Our target is the UPF0102 protein SAMN05660299_02097, from Bacillota.

Target sequence: MKDKELGNLGESLAVKYLRNHGYTILIKNFRTRIGEIDIIAQKNNMIIFIEVKTRISFHYGRPSEAVEYRKQYKLKKVAEGYLTQKNSWNSPCRFDVIEVMAGADKNYRIHHIKNAFIVSY

Starting minibinder: QKLKDNQKLTVSQDDEYVTATLKITPDDGDEENAELQSLYFNLEGDPDDDEDFEENTPFVFDEGVEENLDEYKKIAIKAIKEYLKEQ

Computed backbone of the complex, before any changes:
């Protein structure tokens, strides 16, 4: 499977995971001039900005990977764009990571890391 | 296979998938921390063709439920196939 096709599948499975866990999907692939957020979702009036990481390996059983600081800054600026565009600055929000680990036989392990990094506004 | 007391099986359908979800609730009853395992059958696939069924049926599970995955997958597959027969 090509890397682009795997990434698209991982994001699709992350969306399905989120819906099964009671999240509402607000937008996928939200883009600004600065960057992109993979999924923006809502649960209990909280807006959740989600980065999806998709991997192929039987040996990728590591704990959650931290989002690099430069990526965190970019994601915060893109999220600010969303909040301004939707006039939602008063809504609580957080940043999550969803890791999708593709295994054998069409088995996909989801690791949902809530509050993967702290929003400093 | 019989479900345990802390396990609940749900089958639902949307425009793209029939989904069988096994929900495993922790012993203290905290459903927010329940673990979900879901088998997604893509409705464009042919459920009577084993190879096509397998290709169109990703199994998605939460980290931490690796024990008994084969058993849970078999339960979900049976549930999807029974649901499709009843349509």
């Amino acid at each position: 499977m090509k890397d682009k096709e795997l990434g698209n599948l991982g994001e699709s499975l992350a969306v399905k995971y989120l819906r099964n866990h009671g999240y509402t999907i607000l937008i996928k692939n939200f883009r600004t001039r600065i960057g992109e957020i993979d999924i923006i979702a809502q649960k209990n009036n909280m807006i959740i900005f989600i980065e999806v990481k998709t991997r192929i390996s039987f040996h990728y059983g590591r704990p959650s990977e931290a989002v690099e600081y430069r990526k965190q800054y970019k994601l915060k600026k893109v999220a600010e764009g969303y909040l301004t565009q939707k006039n939602s600055w008063n809504s609580p929000c957080r940043f999550d990571v969803i890791e999708v680990m593709a295994g054998a036989d069409k088995n996909y392990r989801i690791h949902h890391i809530k509050n993967a990094f702290i929003v400093s506004y | 296979q019989k479900l345990k007391d802390n396990q609940k099986l749900t089958v639902s359908q949307d425009d793209e998938y029939v989904t069988a979800t096994l929900k495993i609730t922790p012993d203290d009853g905290d459903e927010e921390n329940a673990e979900l395992q879901s088998l997604y059958f893509n409705l464009e696939g042919d459920p009577d063709d084993d190879e096509d069924f397998e290709e169109n049926t990703p199994f998605v599970f939460d980290e931490g439920v690796e024990e008994n995955l084969d058993e849970y997958k078999k339960i979900a597959i049976k549930a999807i196939k029974e649901y499709l027969k009843e349509q």

None of these binders has been made or tested, so every structure and outcome here is a prediction.

## Design 1: Y40T

We begin on the binder's third strand with Y40T. The tyrosine rests against the target's K16 and hydrogen-bonds to its N20. The predicted effect on binding is detrimental, so the starting design remains the running best. The variant cannot be placed reliably on the target, but threonine is probably too short to make contacts that this version of the binder relies on.

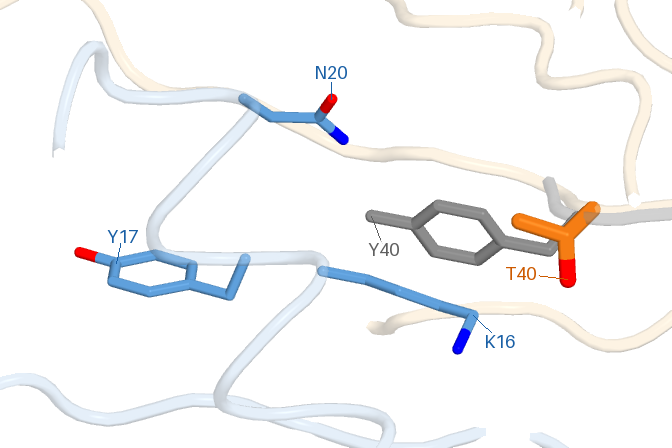
Y40T laid onto the earlier design's pose, with the old side chain in gray, the new one in orange and target residues K16, Y17 and N20 in blue. In every panel, a dashed line is a polar contact in that particular model; the description keeps to bonds found in a majority of the models.

## Design 2: D62F

On the fourth strand, D62F replaces an aspartate that only grazes the target's Y17, H21, R109 and I110. In this variant, the modelled interaction is weakened, and we keep the aspartate. The new contacts are uncertain, though a large ring may be hard to accommodate here.

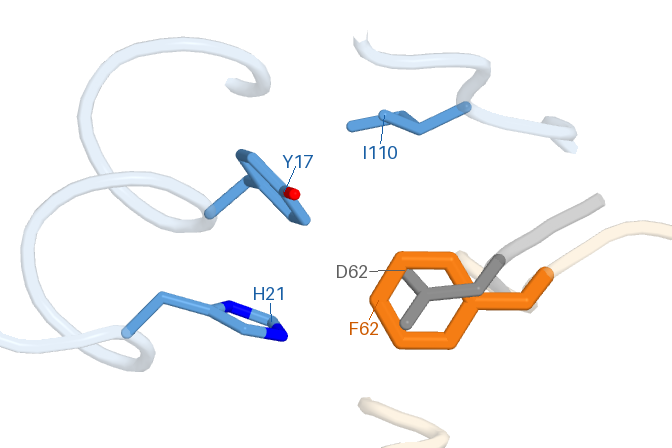
D62F beside target residues Y17, H21 and I110.

## Design 3: E63R

In the loop just beyond, E63R reverses a charge. The glutamate lies against the target's R109 and H111, hydrogen-bonds to that histidine, and pairs its backbone with that of I110. With E63R, the binder's predicted hold is about unchanged, and the running best stays. No dependable pose emerges, so we cannot say how the arginine is tolerated.

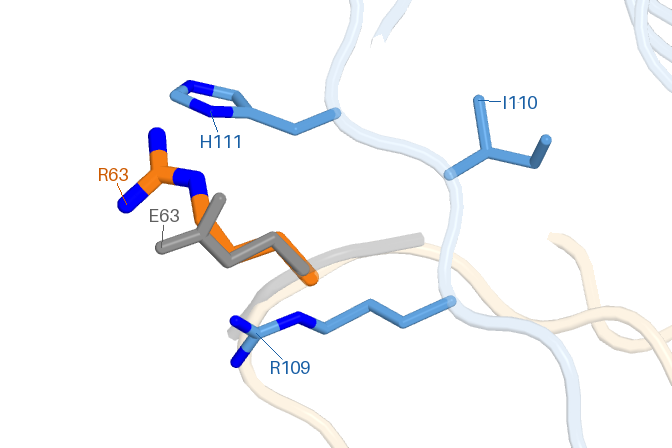
E63R with target residues R109, I110 and H111.

## Design 4: D62N

Back at the lightly engaged aspartate, D62N removes the charge and keeps roughly the same shape. Against the running best, predicted binding is a tie, and we leave the substitution behind. Asparagine still brushes the target's Y17, R109 and I110, which suggests that a small polar side chain suffices at this stage, charged or not.

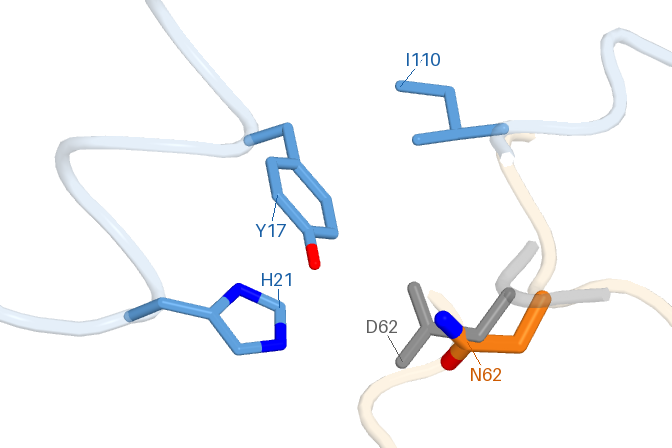
D62N near target residues Y17, H21 and I110.

## Design 5: L39A

Now consider L39A, which trims a third-strand leucine that has no lasting contact with the target. The effect on computed binding is strongly favorable, and this becomes the running best. Alanine has no lasting contact either, so the interface offers no direct explanation. Since neighboring side chains on a strand point in opposite directions, it may alter the binder's own packing behind S38 and Y40, which face the target.

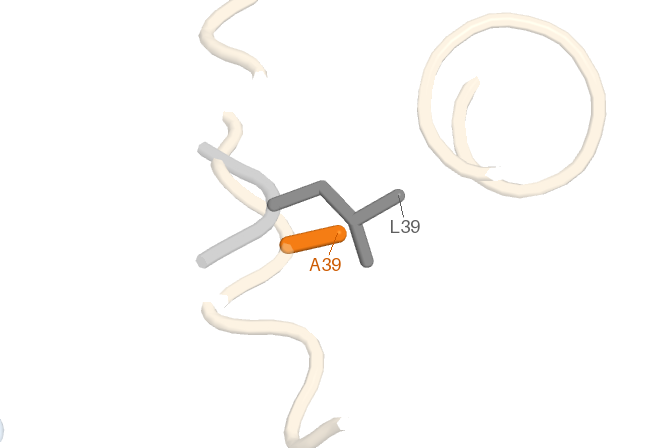
L39A, with no target residue close enough to draw.

## Design 6: E55N and V60T

E55N changes a first-helix glutamate that forms a salt bridge with the target's K106. V60T changes a fourth-strand valine nestled against the target's L13 and I110. In this variant, the predicted interaction is preserved, and neither substitution is carried forward.

Asparagine only skims K106, while threonine, branched like valine, keeps both hydrophobic partners. The binder's E63 gains a salt bridge to target R109, which might offset the one lost.

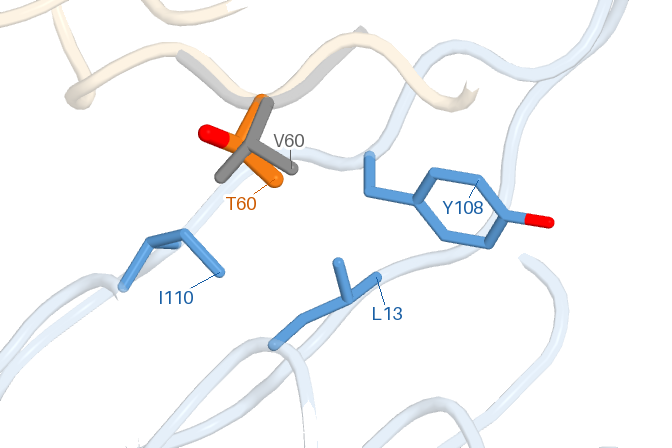
V60T among target residues L13, Y108 and I110.

## Design 7: T19E and P58F

T19E puts an acid on the second strand, where threonine has no consistent target partner. P58F replaces a fourth-strand proline that leans on the target's Y108. With this pair, the predicted hold tightens, and both join the running best.

The glutamate hydrogen-bonds to target N20, and the phenylalanine reaches target L13, K106 and Y108. Elsewhere, binder E32 gains a salt bridge to target K43, binder E55 a backbone hydrogen bond to target K106, and binder D62 a hydrogen bond to target H21. Binder K73 loses its bond to the backbone of target D105. Broader packing and new polar contacts may both help, but we cannot credit either substitution alone.

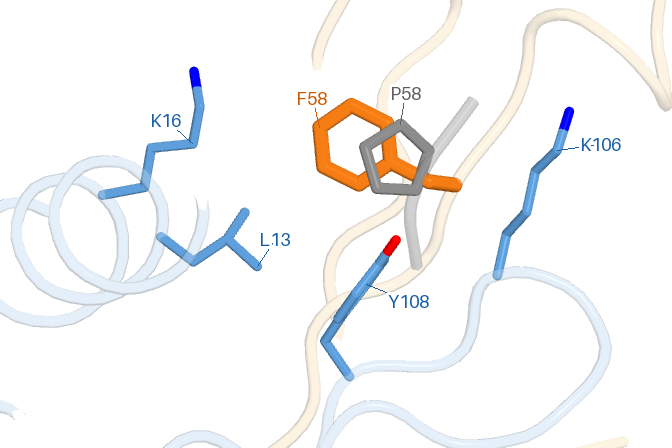
P58F with target residues L13, K16, K106 and Y108.

## Design 8: L36F

L36F changes a third-strand leucine that sits against N20 and H21 on the target's helix. In predicted binding, the advantage goes to the variant, which becomes the running best.

Phenylalanine keeps the same partners, and its flat ring plausibly covers the amide and imidazole better. Meanwhile, binder E19 trades its bond with target N20 for a salt bridge with target K16. The binder's Y40 and F58 ease away from the target's K16 and L13, respectively.

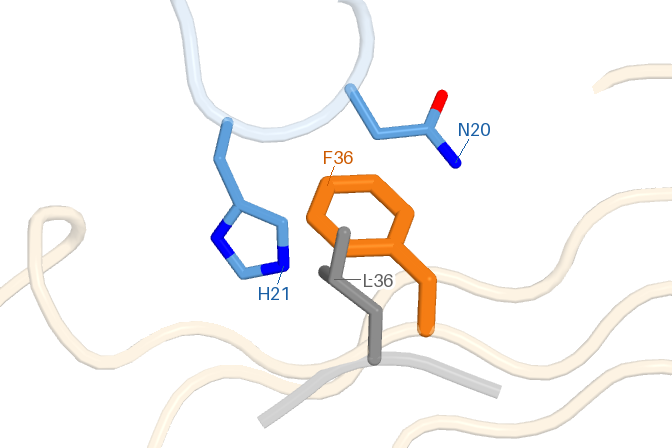
L36F against target residues N20 and H21.

## Design 9: D62H

The binder's D62 now rests on the target's Y17 and hydrogen-bonds to its H21, and here we try D62H. The predicted effect on binding is severely detrimental, so aspartate stays.

Histidine contacts target Y17 and I110, but the bond to H21 is gone. The binder's E19, Y40 and F58 also revert to the contacts they had before L36F. Taken with D62F and D62N, this suggests that the site suits a compact hydrogen-bonding group better than a ring.

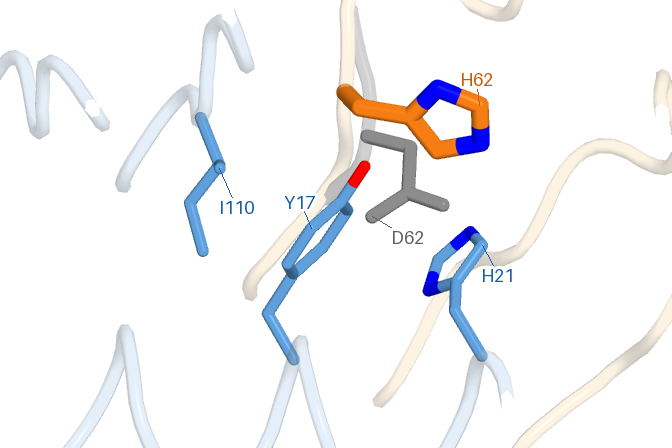
D62H beside target residues Y17, H21 and I110.

## Design 10: V60W and E66I

V60W enlarges the valine that touches target L13 and I110, while E66I replaces a loop glutamate salt-bridged to target R109. In this variant, the computed interaction is weakened, and we keep neither substitution.

Tryptophan retains the valine's partners and adds target K16, Y17 and N20, whereas isoleucine hardly reaches R109. Among other shifts, binder E63 picks up a salt bridge to that arginine, and binder E19 loses its bridge to K16. Crowding or lost charge pairing could be responsible; this design cannot separate them.

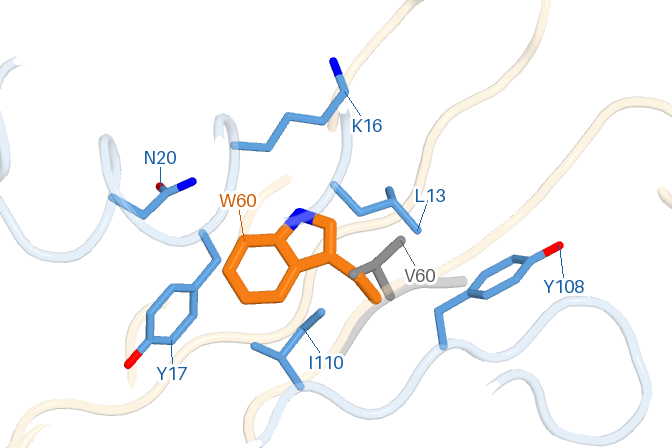
V60W among target residues L13, K16, Y17, N20, Y108 and I110.

## Design 11: K78E

K78E reverses a charge on the binder's second helix, where the lysine makes no persistent target contact. The expected hold on the target is essentially unchanged, and the running best stands. Glutamate finds no partner either, so the position is probably too remote for its charge to matter much.

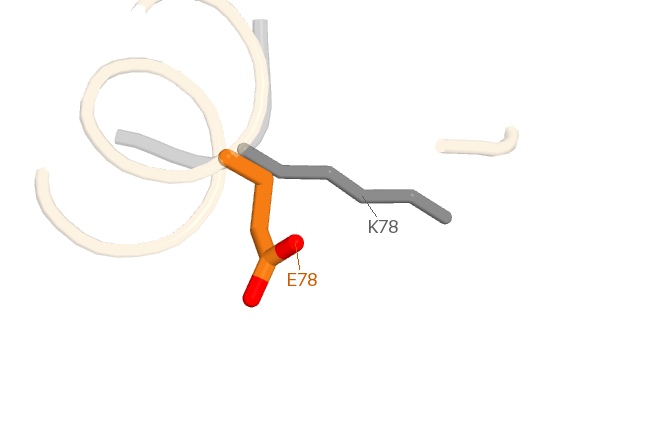
K78E, with no target residue near enough to show.

## Design 12: F58I

F58I exchanges the ring lying against target K106 and Y108 for a branched aliphatic side chain. The comparison with the running best is a predicted tie, so phenylalanine stays. Isoleucine keeps both partners, while target K16 loses its salt bridge with binder E19 and regains contact with binder Y40. Position 58 apparently does not require an aromatic ring.

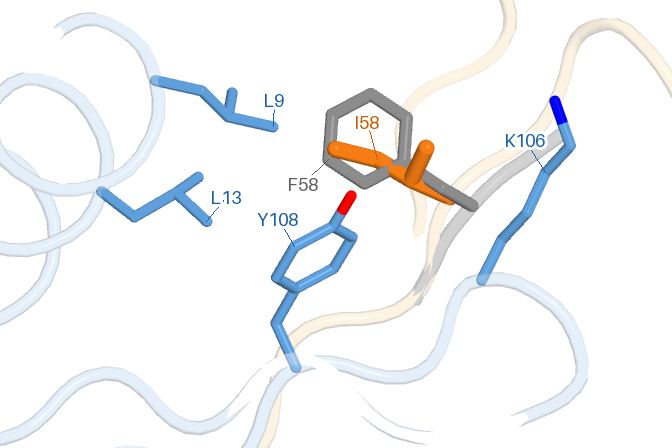
F58I with target residues L9, L13, K106 and Y108.

## Design 13: F61L

Further along the fourth strand comes F61L. This phenylalanine lies across the target's N107, Y108 and R109, and its backbone hydrogen-bonds to the backbones of Y108 and I110. The modelled effect on binding is neutral, and we retain phenylalanine.

Leucine gives up the packing against Y108, and binder E63 no longer rests on target R109. The backbone bonds survive, however, so strand pairing may matter more here than the ring.

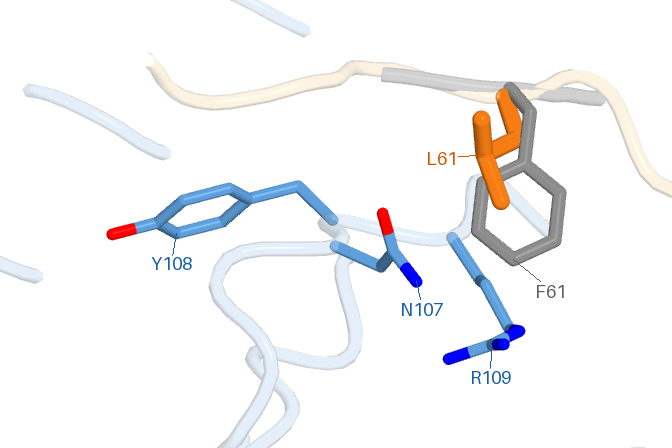
F61L alongside target residues N107, Y108 and R109.

## Design 14: F36D

F36D puts a small acid in place of the ring covering target N20 and H21. In this variant, the predicted interaction is greatly weakened, and the running best stays.

Aspartate hydrogen-bonds to H21, and the binder's E19 and K23 form hydrogen bonds with N20. But the ring's packing disappears, as do the E19 salt bridge to target K16 and binder E63's contacts with target H111. With phenylalanine ahead of leucine and far ahead of aspartate, this patch seems to reward broad nonpolar cover over extra hydrogen bonds.

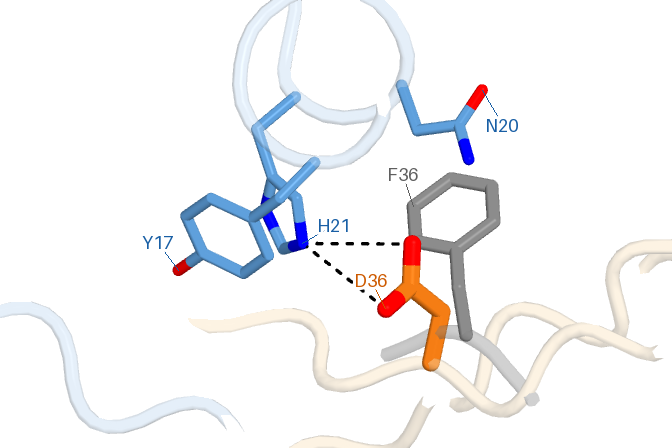
F36D near target residues Y17, N20 and H21.

## Design 15: Y40S

Y40S shortens the third-strand tyrosine, which by now only brushes target K16. With Y40S, the computed hold is about the same, and the substitution is not adopted. Serine makes no sustained target contact, while binder F59 settles against target N107.

Why does this differ from Y40T? Perhaps it is because the tyrosine has since lost most of its role, and binder E19 now engages K16.

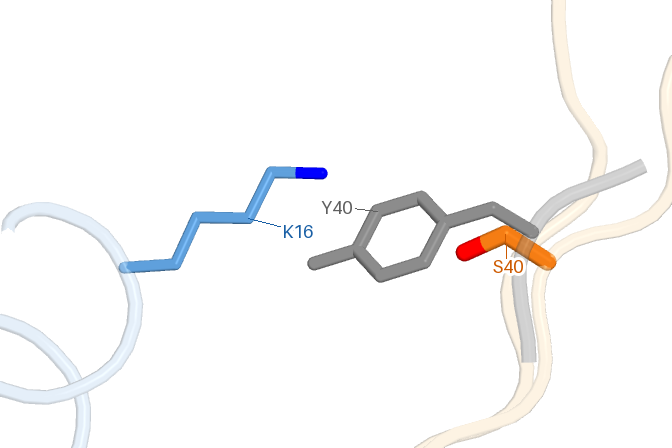
Y40S with target residue K16.

## Design 16: E66I

Here E66I comes alone, replacing the loop glutamate that pairs with target R109. In predicted binding, the advantage goes to the running best, so glutamate stays.

Isoleucine makes only glancing contact with the arginine, and binder E63 loses its hydrogen bond to target H111. The missing salt bridge is the likely cause. E66I could therefore account for the decline in design 10, leaving the effect of V60W unresolved.

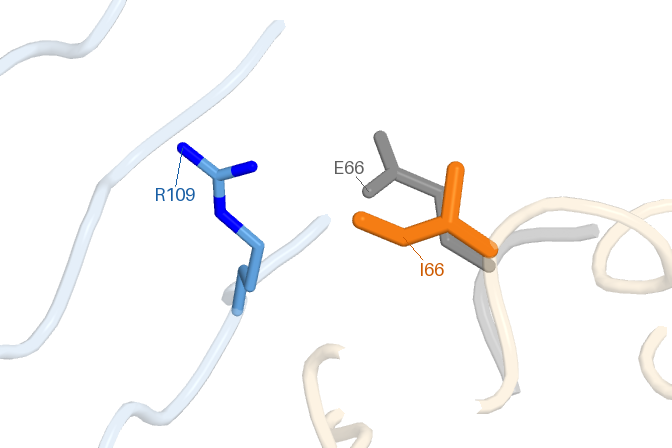
E66I beside target residue R109.

## What this target wants

The overall best is design 8, which carries T19E, L36F, L39A and P58F. It is predicted to bind far better than the starting design, and its interface is modelled with confidence.

Final sequence: QKLKDNQKLTVSQDDEYVEATLKITPDDGDEENAEFQSAYFNLEGDPDDDEDFEENTFFVFDEGVEENLDEYKKIAIKAIKEYLKEQ

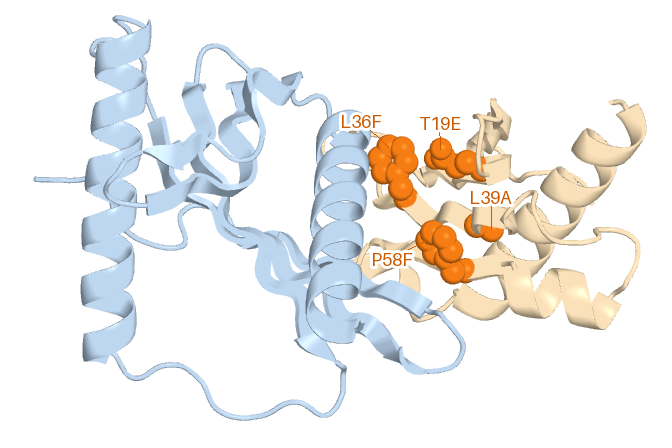
The whole final complex, with the target in pale blue, the binder in pale orange and the side chains that differ from the start as orange spheres.

The predictions favor a binder that pairs with the target's strand, using the backbones of binder residues 59, 61 and 63 to meet target K106, Y108 and I110. Along that strand, hydrophobic side chains suit binder positions 58 and 61, with or without a ring, and a small branched one suffices at 60.

Against the target's helix, they favor an aromatic ring at binder position 36, over N20 and H21, and a compact polar residue at 62, beside Y17 and H21. Alanine is strongly preferred to leucine at binder position 39, for reasons the contacts do not reveal.

Around this core, the binder's E66, E19 and E32 pair with the target's R109, K16 and K43, respectively, although only E66 has support from a single substitution. The predictions argue against aspartate at 36, rings at 62, a hydrophobic replacement for the acid at 66, and shortening Y40 while it still holds the target's helix.